Client: Which surface of the target does this binder cover? The target is TsaB, the dimerization subunit of the tRNA threonylcarbamoyltransferase complex, from Zetaproteobacteria, and the design is a 67-residue minibinder.

Target sequence: MLSKPILALDTSAGASVCLIQADGNVRSASMQTPRAHSRELLPLLDGLIQEAELTWQDLQAFAVGTGPGSFTGLRVACATIAGINASLKKPVYSLSSLAITARQAGDINQPFWAIEDARSGLVYAAQFEAGVCVSPPQCLTWQDFLALKPQIYITLSDIPVDLQSAKQLPIVCSRELALITSVQDLEGCEHQAMWVEPVYLQPSQAEKNLA

Starting binder: NQKERIIRQAKRLVKRLRKILGKDFDDDDDDEFDDEEINELLREAIKYFAKIRGVTLTDEEIDEILN

Predicted structure:
């Protein structure tokens, strides 16, 4: 059972943050500047806590988007929470940024993919149906992804391949609302002790050996 | 004494945070950090780390922690 208040953030696409209180009140904010993951993130978080008339010590957990997405943004979020939590020592939960993206499609009755170009001929992909992840996040070649014959997808980025007759869903919900919903789905999920790091959805063994 | 302990703990924290912000971002990442951006993030993290423990650090003390 998740204890509240919970502070959540995802910086894979700009910075989206929310504070979910025990009474169900939610406060959220975003930054859309090119430096959304810079030194302004901590003051933004502190502002939400102050507006709620809470202290940092009142927080019971963190939830942090670990990707995929802007790698620099994800590292900023992970480093920021690690810095704060060195003092607080509260549970930290990981969120899938693809699940957050999937929730931006709104209510969809058919299975669909949330995807993001991973460069180097690769794609991060997860499949969703009725708000539930039915294919966990993975890294595939575009060739392997096309072999799955995707019919419906959502993405935040340009796609470097032709997905043939697949239909792209529009973004109909804010990322902040999607973040709130993603936190509500953490019930029963495993947490990291005091740290999260960006989760590398690693490609095949061949790509790891290129290093 | 308490402030001295916080400064030592913050120095260890900075080493960990630099690892999280790591070298991998300067290869193929379009959102490359520069040194100023890293320092700005580290300064804020140190400030809040100390503040949560009831300690206010001066800019000079934060500079010492980063060096």
């Amino acid at each position: 059972m998740l204890s509240k208040p919970i502070l959540a953030l995802d910086t894979s696409a700009g910075a989206s943050v929310c504070l979910i209180q025990a009474d169900g009140n939610v406060r959220s904010a975003s930054m859309q500047t090119p430096r959304a993951h810079s030194r302004e993130l901590l003051p933004l978080l502190d502002g939400l806590i102050q507006e709620a008339e809470l202290t940092w010590q009142d927080l019971q957990a963190f939830a942090v988007g670990t990707g995929p997405g802007s790698f620099t943004g994800l590292r900023v979020a992970c480093a920021t929470i690690a810095g704060i939590n060195a003092s607080l020592k509260k549970p930290v939960y990981s969120l899938s940024s693809l699940a957050i993206t999937a929730r931006q499609a709104g209510d969809i009755n058919q299975p669909f993919w949330a995807i993001e170009d991973a460069r180097s001929g690769l794609v991060y992909a997860a499949q969703f149906e009725a708000g539930v992840c039915v294919s966990p996040p993975q890294c595939l070649t575009w060739q392997d992804f096309l072999a799955l014959k995707p019919q419906i997808y959502i993405t935040l980025s340009d796609i470097p391949v032709d997905l043939q007759s697949a239909k792209q869903l529009p973004i109909v919900c804010s990322r902040e609302l999607a973040l709130i919903t993603s936190v509500q789905d953490l019930e029963g999920c495993e947490h990291q002790a005091m740290w999260v790091e960006p989760v590398y959805l690693q490609p095949s063994q061949a790509e790891k050996n290129l290093a | 004494n308490q402030k001295e302990r916080i400064i030592r703990q913050a120095k260890r924290l900075v080493k960990r945070l630099r690892k999280i912000l790591g070298k991998d971002f300067d290869d193929d990442d379009d959102d490359e950090f520069d040194d100023e951006e890293i320092n700005e993030l580290l300064r804020e993290a140190i400030k809040y780390f100390a503040k949560i423990r009831g300690v206010t650090l001066t800019d000079e003390e934060i500079d010492e922690i980063l060096n």

Consultant: Mainly a helical face of the target, running from Ser38 to Asp46 and from Thr72 to Leu88, with Arg35, Arg119 and Trp195 nearby. Two binder helices and their connecting loop lie across it. Every structure and outcome we discuss is computed, not measured. Each round is compared with the template, the best design up to that point.

Client: What does Phe33Gln do? In the binder's loop, Phe33 rests on the target's Thr72 and Val76.

Consultant: The predicted effect is negative. Gln33 finds no lasting partner, and binder Glu37 loses its salt bridge to target Arg35. A polar amide is probably a poor substitute for a hydrophobic group that holds the loop down.

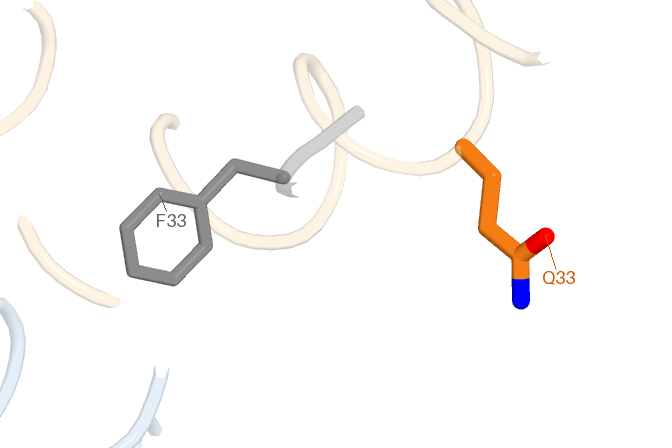
Phe33Gln, with the old binder laid onto the new pose, the old side chain gray and the new one orange; target residues, blue in these close-ups, are too distant to appear. Each close-up shows one of several predicted models, with close polar atoms joined by dashes; some don't hold up in repeat predictions, and the text doesn't count them.

Client: And Arg53Gln? That arginine, in the binder's second helix, lies against target Ser87.

Consultant: This is a better predicted binder and becomes the template. Gln53 still touches Ser87, while binder Phe49 trades a backbone hydrogen bond to that serine for packing. A shorter, neutral side chain may sit more easily here, but the contacts don't clearly explain the gain.

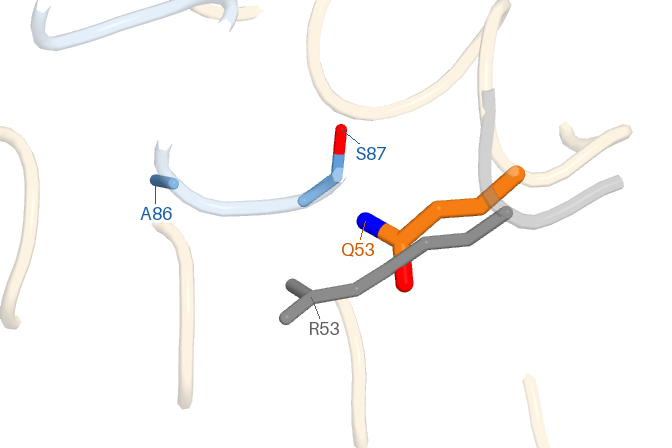
Arg53Gln beside target Ala86 and Ser87.

Client: How about Ile20Phe, in the first helix? Ile20 sits on the target's Cys78 and Ala79.

Consultant: It is less likely to bind, by the model, so Ile20 stays. The ring keeps Ala79 and reaches the target's Ala82, Trp195 and Glu197, but leaves Cys78. Extra reach apparently does not make up for the close fit of isoleucine.

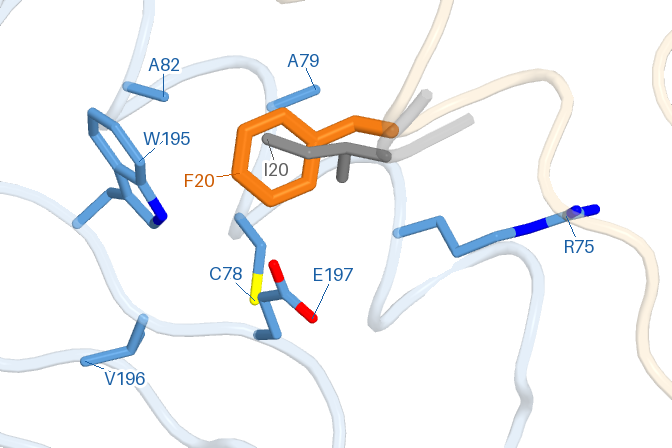
Ile20Phe among target Cys78, Ala79, Ala82, Trp195 and Glu197.

Client: In the same helix, Leu13 covers target Gly83 and Ala86. What happens with Leu13Phe?

Consultant: The result is a poorer predicted binder. Phe13 retains only Gly83, and binder Tyr48 comes off target Ile84. Glycine and alanine let a partner helix approach closely, and a rigid ring may be too bulky for that spacing.

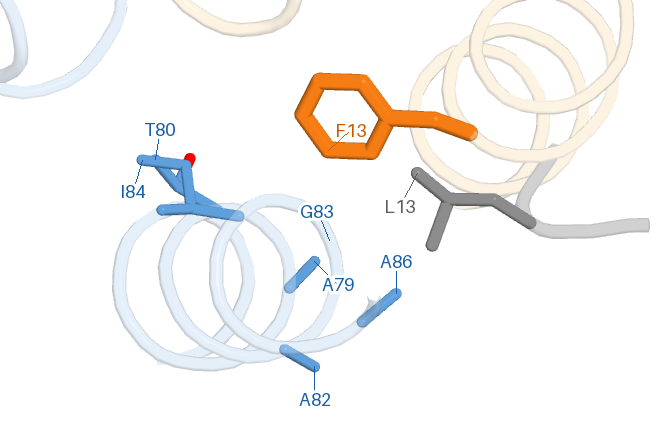
Leu13Phe near target Gly83, Ile84 and Ala86.

Client: What about Arg16Tyr + Phe33Trp + Leu41Arg? On the target, Arg16 of the first helix touches Trp195, Phe33 touches Thr72, Arg75 and Val76, and Leu41 of the second helix touches Ser38 and Val76.

Consultant: The predicted effect is strongly negative. Tyr16 stays on Trp195, but Trp33 loses Arg75, Arg41 loses Val76, and the first helix gives up contacts with target Cys78, Ala82 and Gly83. A charge beside hydrophobic Val76 is a plausible cause, as is tryptophan's bulk, though this round cannot separate the mutations.

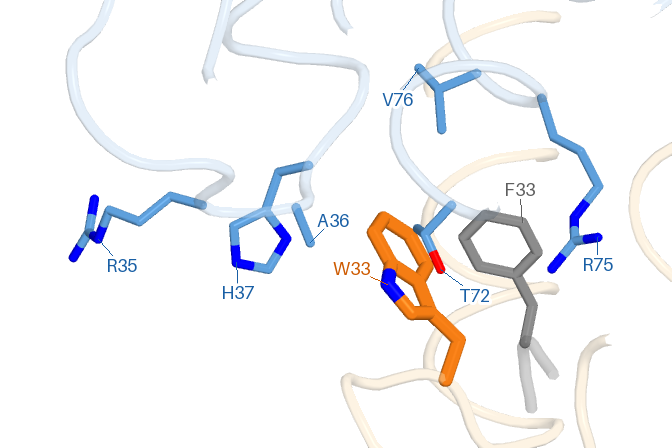
Phe33Trp, one of the combined mutations, with target Thr72, Arg75 and Val76.

Client: What comes of Ala45Ile? That alanine, in the second helix, only grazes target Leu42.

Consultant: This design is far more likely to bind, by the model, and takes over as the template. Ile45 packs against the target's Leu42, Ala79, Thr80 and Gly83. Alanine seems to leave a hollow between the target's helices, which the larger hydrophobic side chain fills.

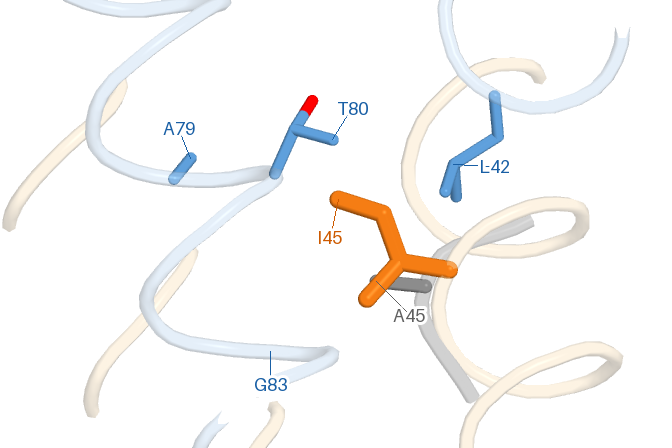
Ala45Ile with target Leu42, Ala79, Thr80 and Gly83.

Client: And Phe25Ile? This loop residue just brushes the target's Arg75, Ser204 and Ala206.

Consultant: The predicted effect is neutral, and the template stands. Ile25 settles against target Phe71 and Tyr200, while binder Arg16 slips off Trp195. The gain and loss may offset each other, or this loop position may contribute little.

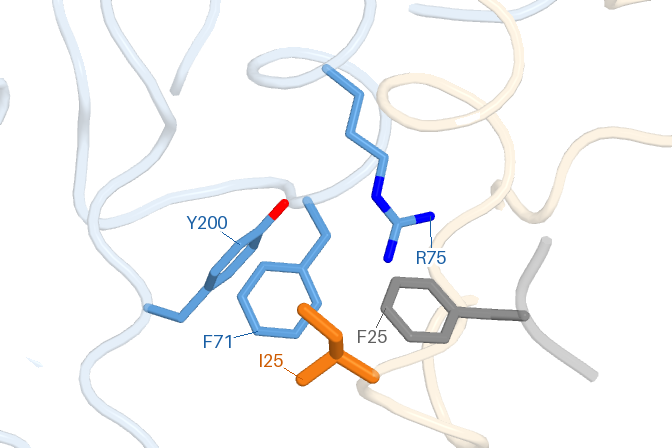
Phe25Ile with target Phe71, Arg75 and Tyr200, the old binder laid onto the new pose.

Client: What does Ile45Lys do, given that Ile45 contacts target Leu42, Ala79, Thr80 and Gly83?

Consultant: It makes a poorer predicted binder, so isoleucine remains. Lys45 hydrogen-bonds to Thr80 but lets go of the others, and binder Leu17 loses target Ala82 and Gly83. A hydrogen bond probably cannot repay the cost of pulling a charge out of water into a largely nonpolar site.

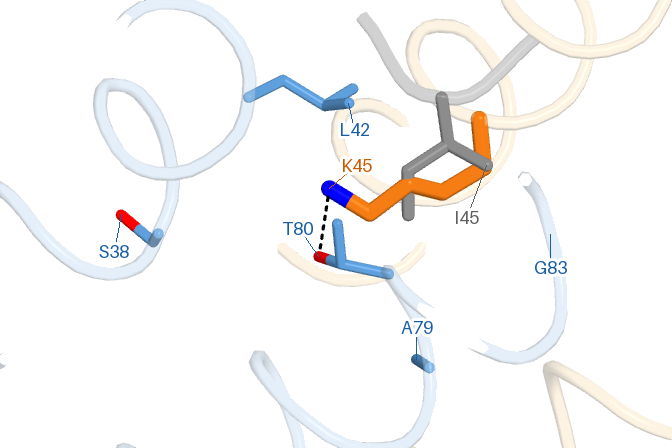
Ile45Lys with target Leu42, Ala79, Thr80 and Gly83.

Client: How does Phe33Leu + Glu44Met + Tyr48Met fare? Phe33 now meets target Ser38, Thr72 and Val76. In the second helix, Glu44 lies along target Arg39, while Tyr48 packs on Leu42, Asp46 and Ile84 and hydrogen-bonds to Asp46.

Consultant: The predicted effect is positive, and all three mutations enter the template. Leu33 keeps Ser38 and Thr72, Met44 spans Arg39, Leu42 and Pro43, and Met48 keeps Leu42 and Asp46. The tyrosine's hydrogen bond disappears, as do binder Lys51's salt bridge to Asp46 and Ile45's contact with Leu42. Flexible, nonpolar methionines may cover this target helix well enough to outweigh those losses, but no single mutation can take the credit.

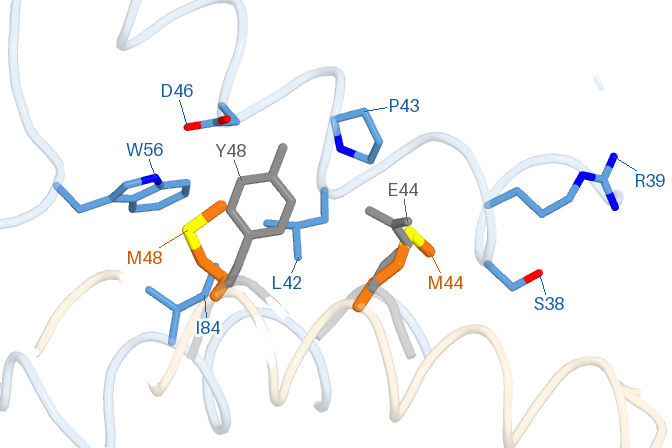
Glu44Met and Tyr48Met with target Arg39, Leu42, Pro43, Asp46 and Ile84.

Client: What of Asp29Glu + Ile52Asn + Leu66Val? Asp29, in the loop, skims target Arg119. Ile52, in the second helix, touches target Trp56 and Leu88 and makes a backbone hydrogen bond with Gln57. Leu66, in the third helix, has no regular partner on the target.

Consultant: Predicted binding is essentially unchanged, and none is kept. Glu29 and Val66 make no lasting target contact. Asn52 loses Leu88 but keeps Trp56 and the hydrogen bond, which may explain the tolerance, since a backbone bond needs no particular side chain.

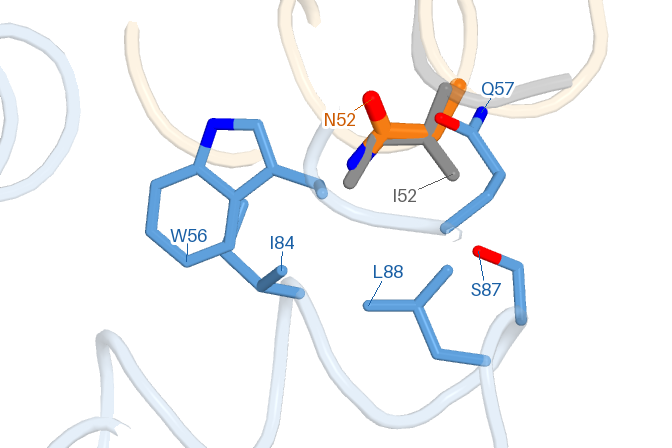
Ile52Asn with target Trp56, Gln57 and Leu88.

Client: And Arg16Tyr + Leu17Val + Met44Leu? Arg16 leans on target Trp195, Leu17 of the first helix on Ala79, Ala82 and Gly83, and Met44 on Arg39, Leu42 and Pro43.

Consultant: The combination is less likely to bind, by the model, and is set aside. Tyr16 makes only glancing contacts, Val17 hardly reaches Ala79, and Leu44 holds just Arg39. Shorter side chains at 17 and 44 probably leave gaps, though neither change is seen alone.

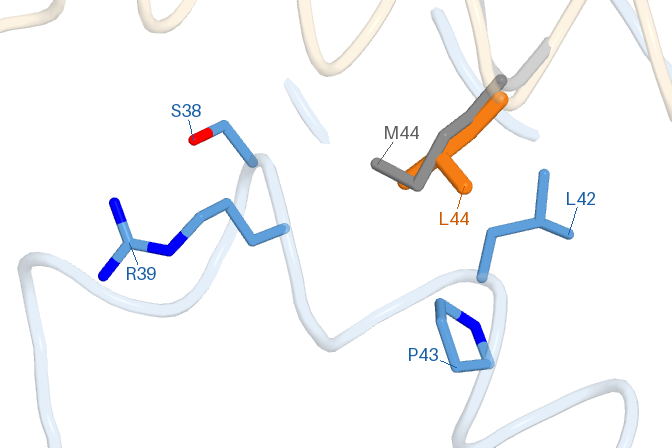
Met44Leu with target Arg39, Leu42 and Pro43.

Client: In this template, binder Phe25 rests on target Phe71 and Tyr200. What does Phe25Leu do?

Consultant: It is neither a better nor a poorer predicted binder, so Phe25 stays. Leu25 leaves both rings and only skims target Arg75. Together with the isoleucine result, this suggests that packing here adds little.

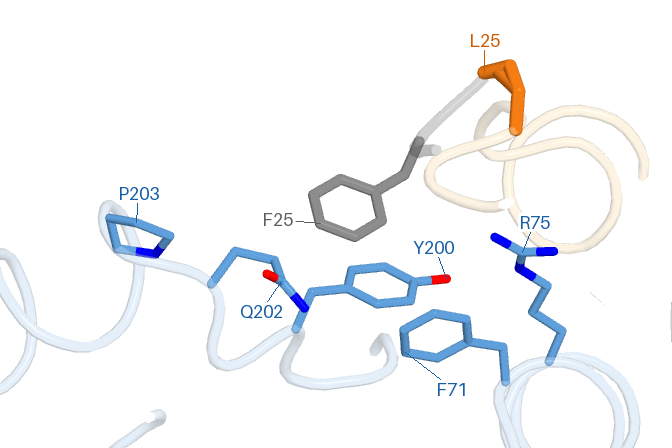
Phe25Leu with target Phe71, Arg75 and Tyr200.

Client: What about Asp24Gly, at a loop position with no consistent target contact?

Consultant: The model finds it about as likely to bind, and the template is unchanged. Gly24 has no partner either. Removing a charge and adding flexibility apparently matter little away from the interface.

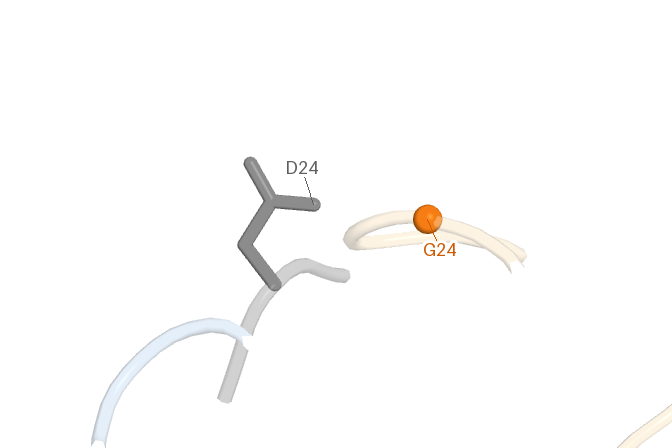
Asp24Gly, the old binder laid onto the new pose, with no target residue near enough to draw.

Client: And Asp29Glu by itself? The aspartate makes only a faint contact with target Arg119.

Consultant: The predicted effect is negligible, so Asp29 remains. Glutamate keeps the charge and adds length, yet forms no stable contact. The salt bridge to Arg119 comes from neighboring binder Asp30, which may leave position 29 little to do.

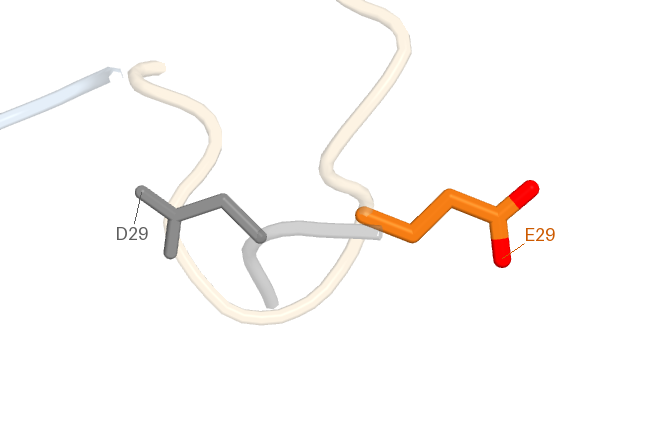
Asp29Glu, the old binder laid onto the new pose, with no target residue in range.

Client: What does Ile45Lys do in the methionine-containing template, where Ile45 sits on target Thr80 and Gly83?

Consultant: Here it gives a much poorer predicted binder and is dropped. Lys45 hydrogen-bonds to Thr80 and touches Ala79, but both it and binder Leu17 lose Gly83, and binder Leu33 loses target Ser38. In both settings, the charged side chain seems to disturb packing beyond its own position.

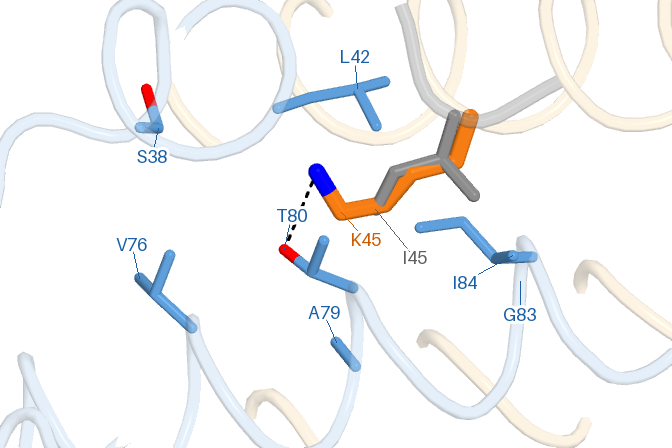
Ile45Lys with target Ser38, Ala79, Thr80 and Gly83.

Client: How does Arg16Tyr do alone? The arginine lies against target Trp195.

Consultant: It leaves the likelihood of binding about level, by the model, and Arg16 stays. Tyr16 packs on Trp195 and adds a hydrogen bond to it, while binder Met48 loses target Leu42. Either side chain seems able to cover the tryptophan, so the two earlier combinations containing Tyr16 probably suffer from their other mutations.

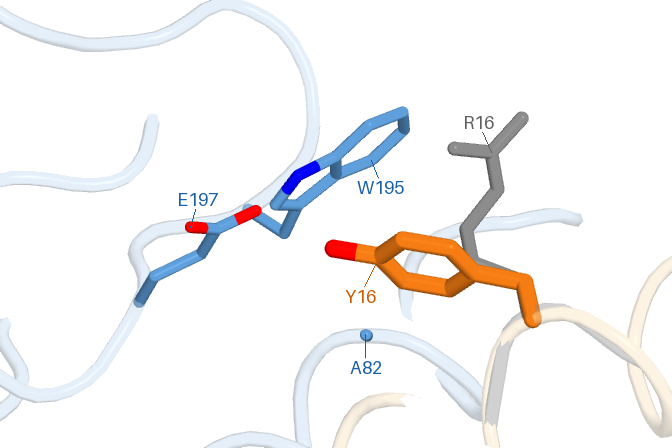
Arg16Tyr with target Ala82, Trp195 and Glu197.

Client: And Leu13Ile, where the leucine touches target Gly83 and Ala86?

Consultant: The predicted effect is neutral, and Leu13 is retained. Ile13 keeps Ala86 but not Gly83, and binder Met48 picks up target Ile84. An aliphatic side chain of the same size apparently fits where the larger phenylalanine does less well.

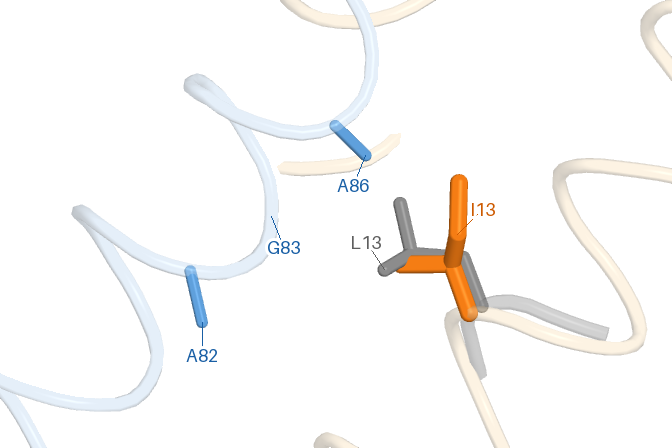
Leu13Ile with target Ala82, Gly83 and Ala86.

Client: Which design is best overall?

Consultant: The template carrying Phe33Leu + Glu44Met + Ala45Ile + Tyr48Met + Arg53Gln. It is a far better predicted binder than the starting design, and its interface is modelled with confidence.

Its sequence is: NQKERIIRQAKRLVKRLRKILGKDFDDDDDDELDDEEINELLRMIIKMFAKIQGVTLTDEEIDEILN

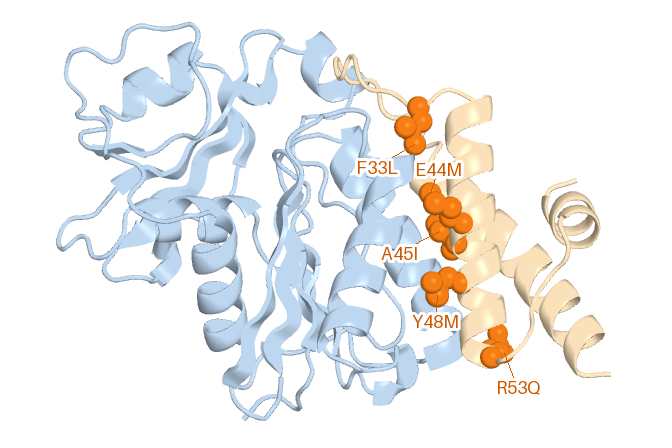
The whole final complex, with the target pale blue, the binder pale orange and the side chains that differ from the start as orange spheres.

Client: So what does this target want from a binder?

Consultant: The predictions favor close hydrophobic packing over the small residues of the target's helix, Ala79, Thr80, Ala82, Gly83 and Ala86. Isoleucine at binder position 45 has the clearest support, alongside leucine or isoleucine at 13, leucine at 17 and isoleucine at 20. They also favor a nonpolar residue at 33 against target Thr72 and glutamine over arginine at 53. Leucine at 41 against target Val76, and methionines at 44 and 48 over target Leu42, are supported only by combined mutations.

Around this core, binder Asp27, Asp30 and Glu37 form modelled salt bridges with target Arg75, Arg119 and Arg35, respectively, though no round changes them. Binder positions 16, 24, 25 and 29 tolerate the substitutions tried. The predictions argue against lysine at 45, glutamine at 33, phenylalanine at 13 or 20 and, less certainly, arginine at 41 or shorter side chains at 17 and 44.